Designing a minibinder against an HTH marR-type domain-containing protein

The target is an HTH marR-type domain-containing protein from Pseudomonadota.

Target sequence: MPTSFNFIEAPGHQIRRAHQLSIALFMDETAGFDVTPVQFAILNALMDDPGEDQVTLSGRVAFDAATSGSVIGRLEAKGWVRRESDPVDKRRKLLWVTPEGQKVALQMKRAVSKVQSRLLEPLSAAERKRFGVLLGKLIAGHEGVD

Starting binder sequence: SEERKRRERQRLIDMLWEGIKLYGQQAKEVRQAAKAGALSEADADKLLDQLYEGADQFKSKVRQEMAELDAQ

Predicted starting complex, target first:
Amino acid sequence: MPTSFNFIEAPGHQIRRAHQLSIALFMDETAGFDVTPVQFAILNALMDDPGEDQVTLSGRVAFDAATSGSVIGRLEAKGWVRRESDPVDKRRKLLWVTPEGQKVALQMKRAVSKVQSRLLEPLSAAERKRFGVLLGKLIAGHEGVD
Amino acid sequence: SEERKRRERQRLIDMLWEGIKLYGQQAKEVRQAAKAGALSEADADKLLDQLYEGADQFKSKVRQEMAELDAQ
Repeated sequence: MPTSFNFIEAPGHQIRRAHQLSIALFMDETAGFDVTPVQFAILNALMDDPGEDQVTLSGRVAFDAATSGSVIGRLEAKGWVRRESDPVDKRRKLLWVTPEGQKVALQMKRAVSKVQSRLLEPLSAAERKRFGVLLGKLIAGHEGVD
Repeated sequence: SEERKRRERQRLIDMLWEGIKLYGQQAKEVRQAAKAGALSEADADKLLDQLYEGADQFKSKVRQEMAELDAQ
């Protein structure tokens, strides 16, 4: 019998397996955090632009007003975000990351960075660079189709 | 050092909030003058627009300083 298509070693299956590894590493590194991806996105954005108004921030992190209001309220309850009326324009709410929220955001950033390091650990430096280039080329070639 | 950068970053954040409050105090005075009839609503609107623009420029300047500090 001639060899047929080897599904196990096909690049598509290997990508699926690599994705599963990436998710497992992410869950392992973030297990100690009570932070959702949306909450992290908000904290990270406020690290860059403290005092941003709530409407503008919601547009930047691409979620609706109902979702943003509820998520920001939870961050406020955790003591990670402070919400103040804009003293110049009382119709606006300004968002501030607290010192505790800054600590959480930085810790979470470090955990996410470790995921990348652990995922790529079996590859040499040269292989990591080439892998990144090839993945980028693959993805860019299919953007705009889906 | 990283600790010095963190302390300077927090000082910039504190300065940003204090500066916004100073603009807010001026806006409050303009609104009170309009309510009291000492300024027309049109004149008050012009002054408030100038204050909004000044506050936005101030925020942008402080955030630029924070970005420069972070890049050191």

All structures and effects on binding described here are computed predictions, not laboratory measurements.

1. What do Arg9→Ala and Ile13→Ala, both in the binder's first helix, do to the starting design? They are expected to hurt. Both shorten a side chain to a methyl group, but neither design has a reliable placement on the target, so contacts cannot explain the difference. The starting design remains the current lead.

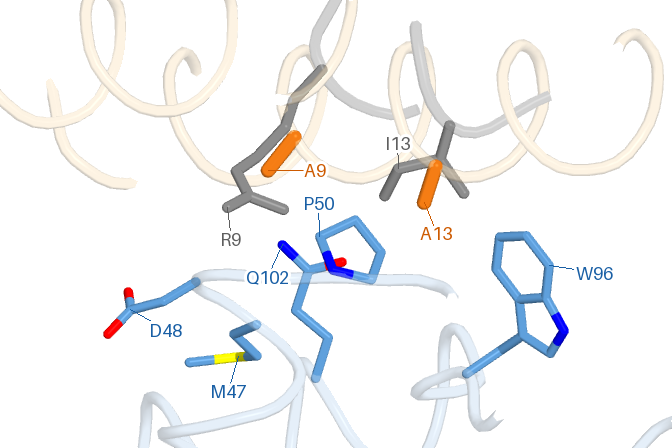
Binder substitutions Arg9→Ala and Ile13→Ala are shown with target Met47, Pro50, Trp96 and Gln102, with old side chains in gray, new ones in orange and target residues in blue. Dashes in these pictures mark polar contacts in a single prediction; the text goes by what most predictions agree on, which may be fewer bonds.

2. How does Arg9→Ala fare alongside Gln10→Glu and Trp17→Phe in the same helix? This set is predicted to hurt and is dropped. The helix becomes more negative and carries a smaller aromatic ring, while the binder's position stays uncertain.

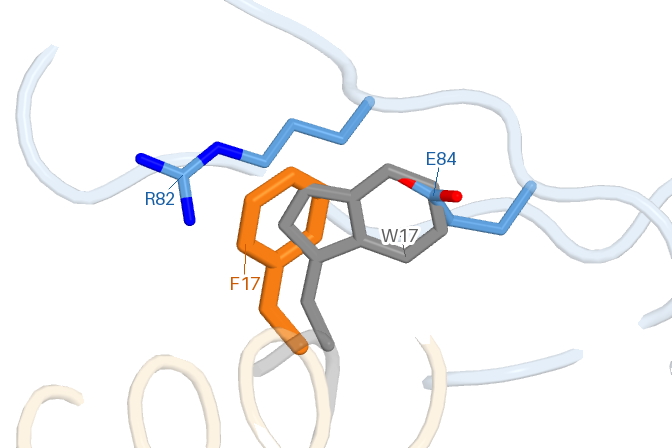
Binder Trp17→Phe appears with target Arg82 and Glu84, the old binder overlaid on the new pose.

3. What follows from Leu16→Arg, Ile20→Gln, Lys21→Met and Arg31→Leu? Binding is expected to suffer, so the current lead stands. Along the first helix, two hydrophobic positions turn polar and two charged ones turn hydrophobic, without producing a dependable interface.

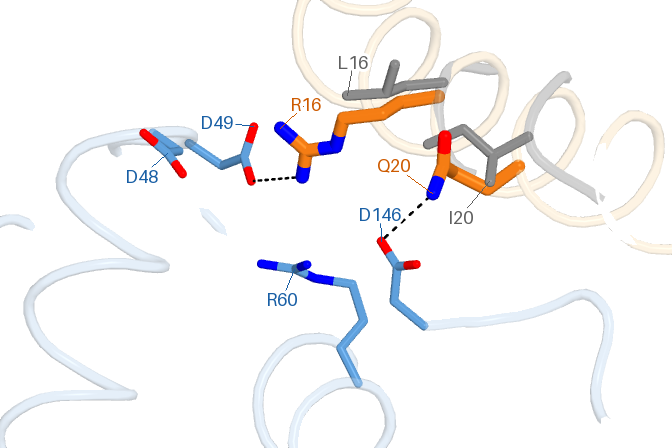
Binder Leu16→Arg and Ile20→Gln are drawn with target Asp48, Asp49, Arg60 and Asp146, the old binder overlaid on the new pose.

4. Do Ala27→Glu and Arg31→Ser, late in the first helix, help or hurt? The prediction is that they hurt, and neither is kept. They add an acid and remove a base, but the modelled complex is too uncertain to tie the result to any target residue.

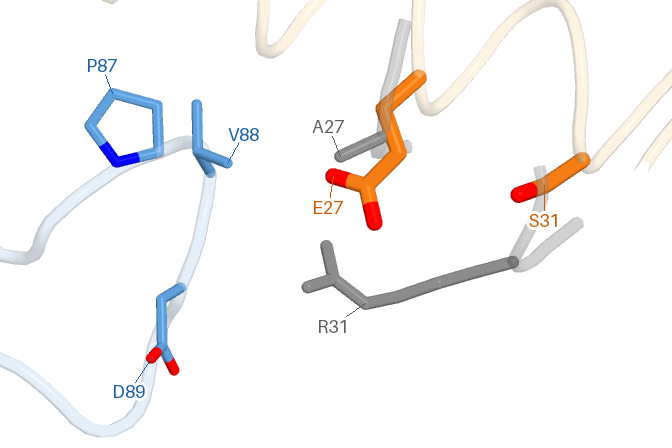
Binder Ala27→Glu and Arg31→Ser are shown with target Pro87, Val88 and Asp89.

5. What happens when the first helix takes Arg9→His and Lys21→Val? This step is also expected to hurt and is set aside. Two long, positive side chains give way to shorter, largely neutral ones, and the binder still has no settled site.

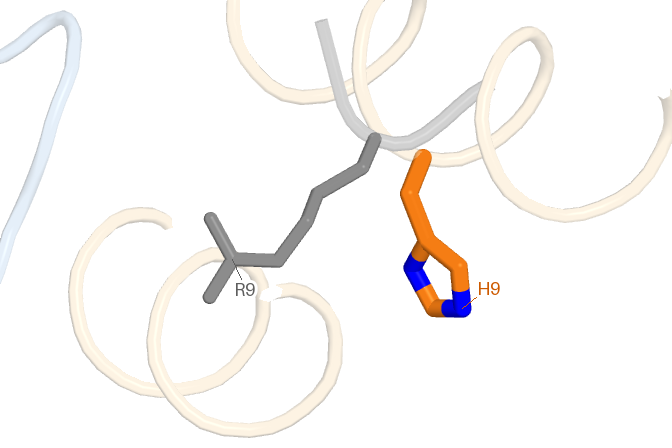
Binder Arg9→His is shown with the old binder overlaid on the new pose and no target residue near enough to draw.

6. What is the effect of Arg9→Trp, Gln10→Tyr and Arg31→Tyr? Together they hurt predicted binding, leaving the current lead unchanged. Aromatic rings can bury a large area when they find a matching surface, but these additions to the first helix yield no trustworthy fit.

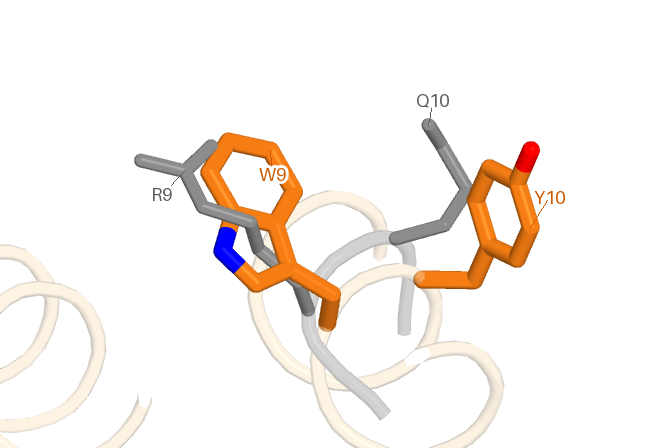
Binder Arg9→Trp and Gln10→Tyr appear with the old binder overlaid on the new pose and no target residue within drawing range.

7. How does the design respond to Leu16→Trp, Trp17→Glu and Lys21→Val in the first helix, with Met66→Leu in the second? The four are expected to hurt and are discarded. With the placement in doubt both before and after, no structural reason can be given.

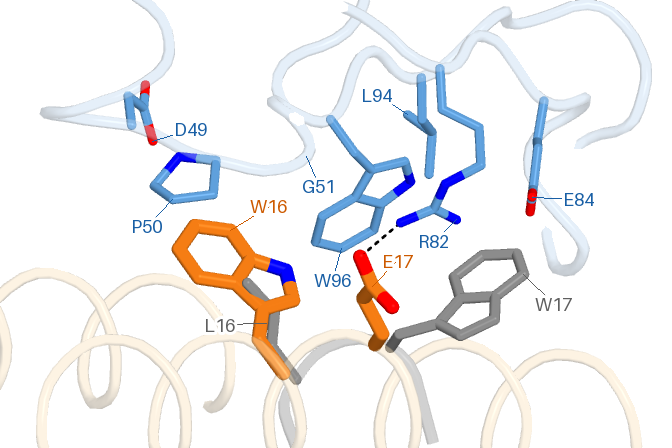
Binder Leu16→Trp and Trp17→Glu are drawn with target Pro50, Arg82, Glu84, Leu94 and Trp96.

8. What comes of Trp17→Arg in the first helix and Tyr52→Arg in the second? The pair is expected to help, and this design becomes the current lead. A binder that had no defined site now has one. Its Arg17 forms a salt bridge with target Glu84 and lies against target Trp96, although the like charge of target Arg82 is close. Binder Arg52 touches target Asp89 and Arg92 and forms a salt bridge with Asp89, near the positive charge of target Arg91. Arginine may suit these spots because it can both pack and pair with an acid, but the two substitutions cannot be judged separately.

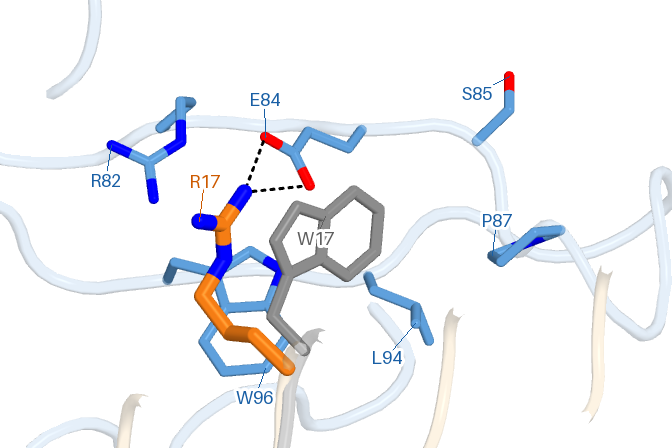
Binder Trp17→Arg is shown with target Arg82, Glu84, Pro87, Leu94 and Trp96.

9. Where do Arg6→Leu in the first helix and Glu41→Lys and Glu53→Asp in the second take the design? They are predicted to help greatly, and all are carried forward. Binder Arg6 had no lasting contact, whereas Leu6 rests against target Leu106. Binder positions 41 and 53 have no steady partner before or after. Elsewhere, binder Lys59 gains a hydrogen bond to the backbone of target Gly51, and binder Ile20 leaves target Leu94 and Trp96. The hydrophobic pairing of two leucines is a plausible source of the gain, though it is not tested alone.

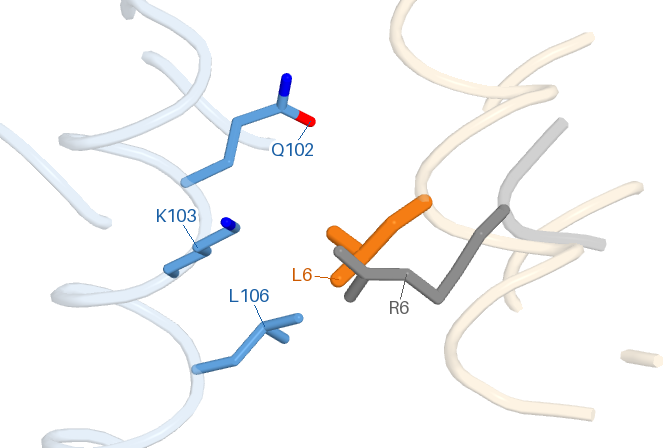
Binder Arg6→Leu appears with target Gln102, Lys103 and Leu106.

10. What about Met15→Tyr and Ala34→Arg in the first helix, with Leu51→Ile and Met66→Ile in the second? These are expected to help, and they join the current lead. Binder positions 15 and 34 still make no steady contact, position 51 still only grazes target Val88, and Ile66 sits on target Pro50 as methionine did. Binder Arg52 loses its packing against target Asp89. The contacts offer no clear reason for the improvement.

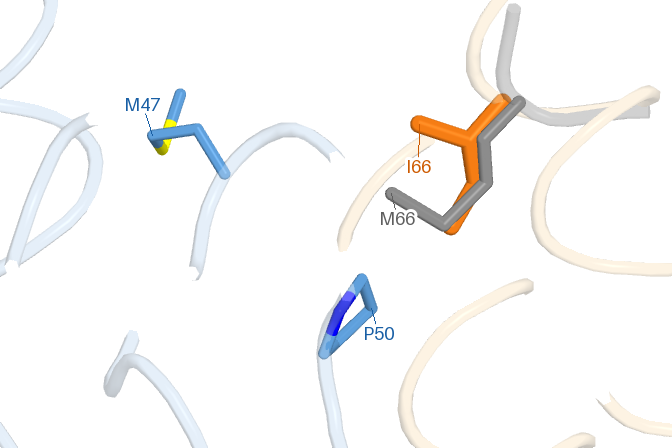
Binder Met66→Ile is drawn with target Met47 and Pro50.

11. How do Gln10→Arg and Ile13→Glu in the first helix play out with Lys59→Arg in the second? They are expected to hurt badly and are not kept. Binder Arg10 retains the hydrogen bond to target Gln102 but loses glutamine's packing against target Pro99. Binder Glu13 stays on target Pro50 and Trp96 and adds a hydrogen bond to Gln102, while binder Arg9 loses its own bond to that residue. Binder position 59 trades its closeness to target Arg92 for a faint contact with target Gly51, and binder Arg52 gains a salt bridge to target Asp89. One possible reading is that placing a charge against two largely nonpolar rings costs more than the new polar contacts repay.

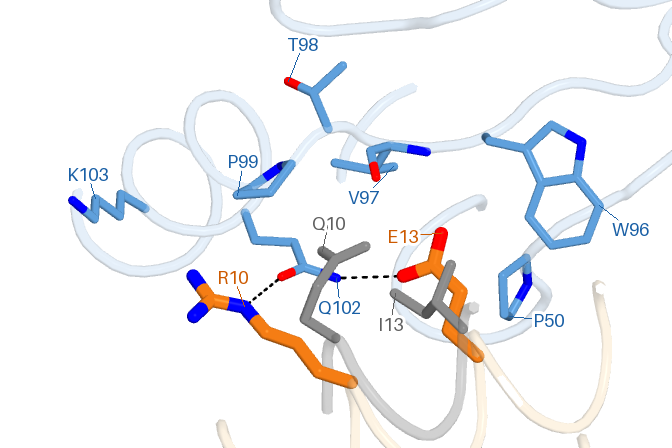
Binder Gln10→Arg and Ile13→Glu are shown with target Pro50, Trp96, Pro99 and Gln102.

12. What results from Leu6→Ala and Ile66→Phe, near opposite ends of the binder chain? Predicted binding is hurt severely, and the current lead stays. Binder Ala6 no longer reaches target Leu106 and merely brushes target Gln102, while binder Phe66 keeps the contact with target Pro50. Binder Ile20 returns to target Leu94 and Trp96, but binder Arg9 loses its hydrogen bond to Gln102. Losing the leucine pair would fit step 9 as an explanation, although the bulkier ring at position 66 could also contribute.

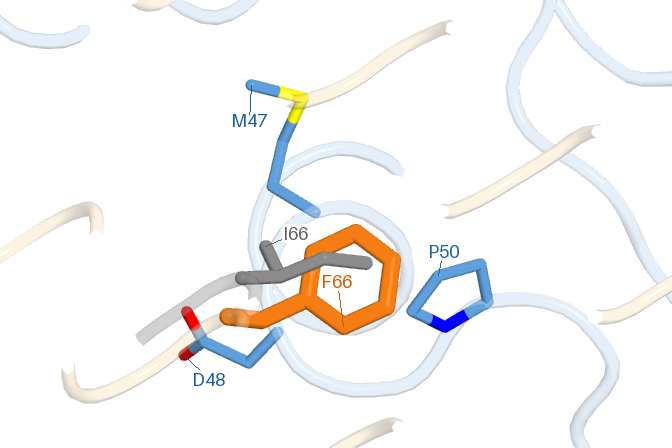
Binder Ile66→Phe appears with target Met47, Asp48 and Pro50.

13. What do Arg9→Lys, Arg17→Lys and Arg31→Leu in the first helix do together with Arg63→Lys in the second? They are predicted to hurt a great deal, so the arginines remain. Binder Lys9 keeps its contacts with target Met47 but not the hydrogen bond to target Gln102. Binder Lys17 still engages target Glu84 and Trp96. Binder Lys63 preserves the salt bridges to target Asp49 and Glu52 but loses the hydrogen bond to the backbone of target Pro50, and binder Leu31 gives up the one to the backbone of target Val88. Binder Gln10 also slips off target Pro99, while binder Ile20 picks up Trp96. Since the salt bridges survive, charge alone seems insufficient, and the extra hydrogen bonds of arginine's branched tip may matter.

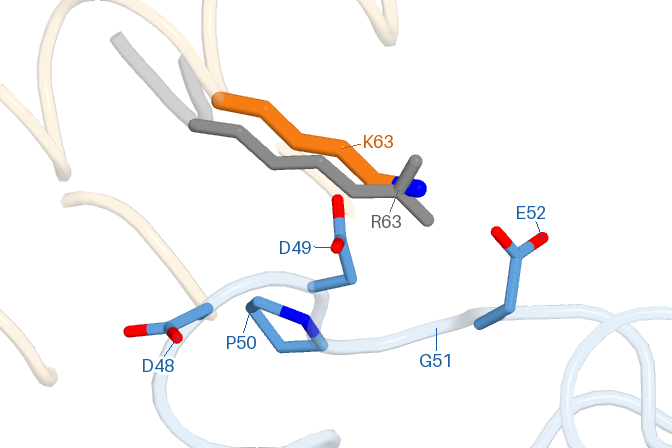
Binder Arg63→Lys is drawn with target Asp49, Pro50, Gly51 and Glu52.

14. How does the binder fare with Leu16→Trp and Ala27→Ser in the first helix, plus Lys59→Ile and Arg63→His in the second? This step is expected to hurt sharply and is rejected. The binder no longer has a reliable position. In the current lead, its Leu16 lies against target Pro50 and Trp96, and its Arg63 pairs with target Asp49 and Glu52. Binder Ala27 only skims target Val88, and binder Lys59 is near target Arg92. Tryptophan may crowd the hydrophobic patch, and a shorter, mostly neutral histidine may serve the acids poorly, but neither cause is isolated.

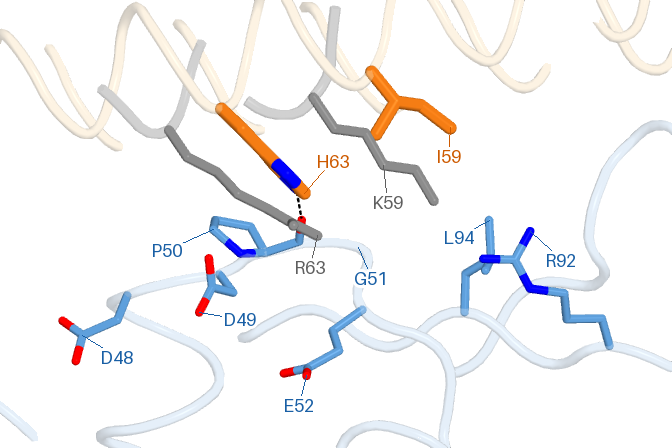
Binder Lys59→Ile and Arg63→His are shown with target Asp49, Pro50, Glu52 and Arg92.

15. What happens if Gln10→Glu, Ile13→Glu and Gly24→Ile in the first helix accompany Lys59→Arg in the second? Binding is expected to suffer heavily, and none is adopted. The placement again becomes uncertain, so there are no new contacts to read. Acids replace the binder residues that lay against target Pro99, Pro50 and Trp96, and a branched side chain may not fit where binder Gly24 just met target Pro87 and Val88. Ile13→Glu and Lys59→Arg also occur together in step 11, so their effects remain entangled.

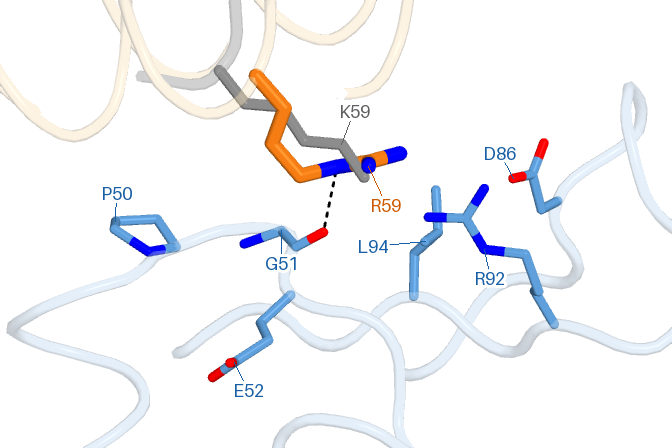
Binder Lys59→Arg appears with target Gly51, Glu52, Asp86, Arg92 and Leu94.

16. What is the outcome of Leu6→Arg, Ile20→Leu and Glu29→Gln in the first helix, with Ile66→Leu in the second? They are expected to hurt, and the current lead is retained. Binder Arg6 makes only glancing contact with target Lys103 and Leu106, where leucine packed against the latter. Binder position 20 shifts from target Pro87 to Trp96, position 29 still has no steady partner, and position 66 stays on target Pro50. As in steps 9 and 12, the design with Leu6 comes out ahead, which suggests that its hydrophobic contact matters.

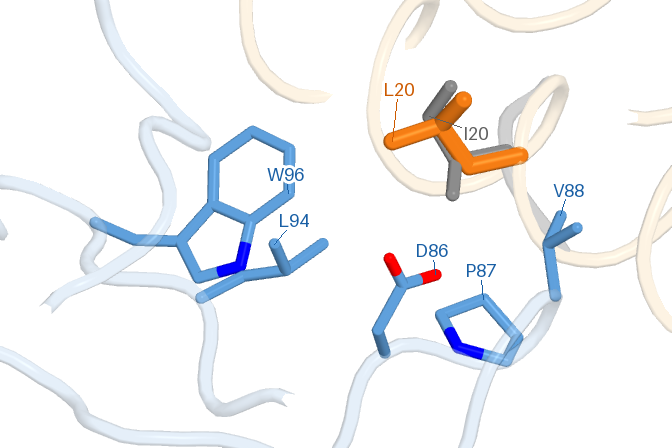
Binder Ile20→Leu is drawn with target Pro87, Val88, Leu94 and Trp96.

The best design overall comes from step 10. It carries Arg6→Leu, Met15→Tyr, Trp17→Arg, Ala34→Arg, Glu41→Lys, Leu51→Ile, Tyr52→Arg, Glu53→Asp and Met66→Ile. Its interface is modelled with confidence, and it is predicted to bind far better than the starting design.

Final binder sequence: SEERKLRERQRLIDYLREGIKLYGQQAKEVRQARKAGALSKADADKLLDQIRDGADQFKSKVRQEIAELDAQ

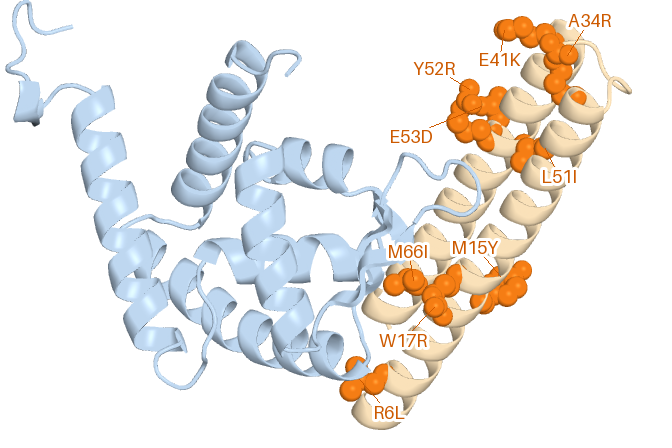
The whole final complex is shown with the target in pale blue, the binder in pale orange and the side chains that differ from the start as orange spheres.

Against this target, the predictions favor medium-sized aliphatic side chains on the nonpolar surfaces. Binder Ile13 and Leu16 cover target Pro50 and Trp96, binder Ile66 also meets Pro50, and binder Ile20 rests on target Pro87. The contact between binder Leu6 and target Leu106 has the most consistent support, though every substitution is tested in company with others.

Around these, the predictions favor polar side chains that make specific hydrogen bonds and salt bridges. Binder Arg17 pairs with target Glu84, and binder Arg63 with target Asp49 and Glu52. Binder Arg9, Arg31 and Arg63 reach the target backbone at Met47, Val88 and Pro50 respectively, while binder Arg9 and Gln10 both bond to target Gln102. The predictions disfavor combinations that replace binder Leu6 with alanine or arginine, put acids at positions 10 or 13, add bulk at 16, 24 or 66, or exchange the interface arginines for other residues, even lysine.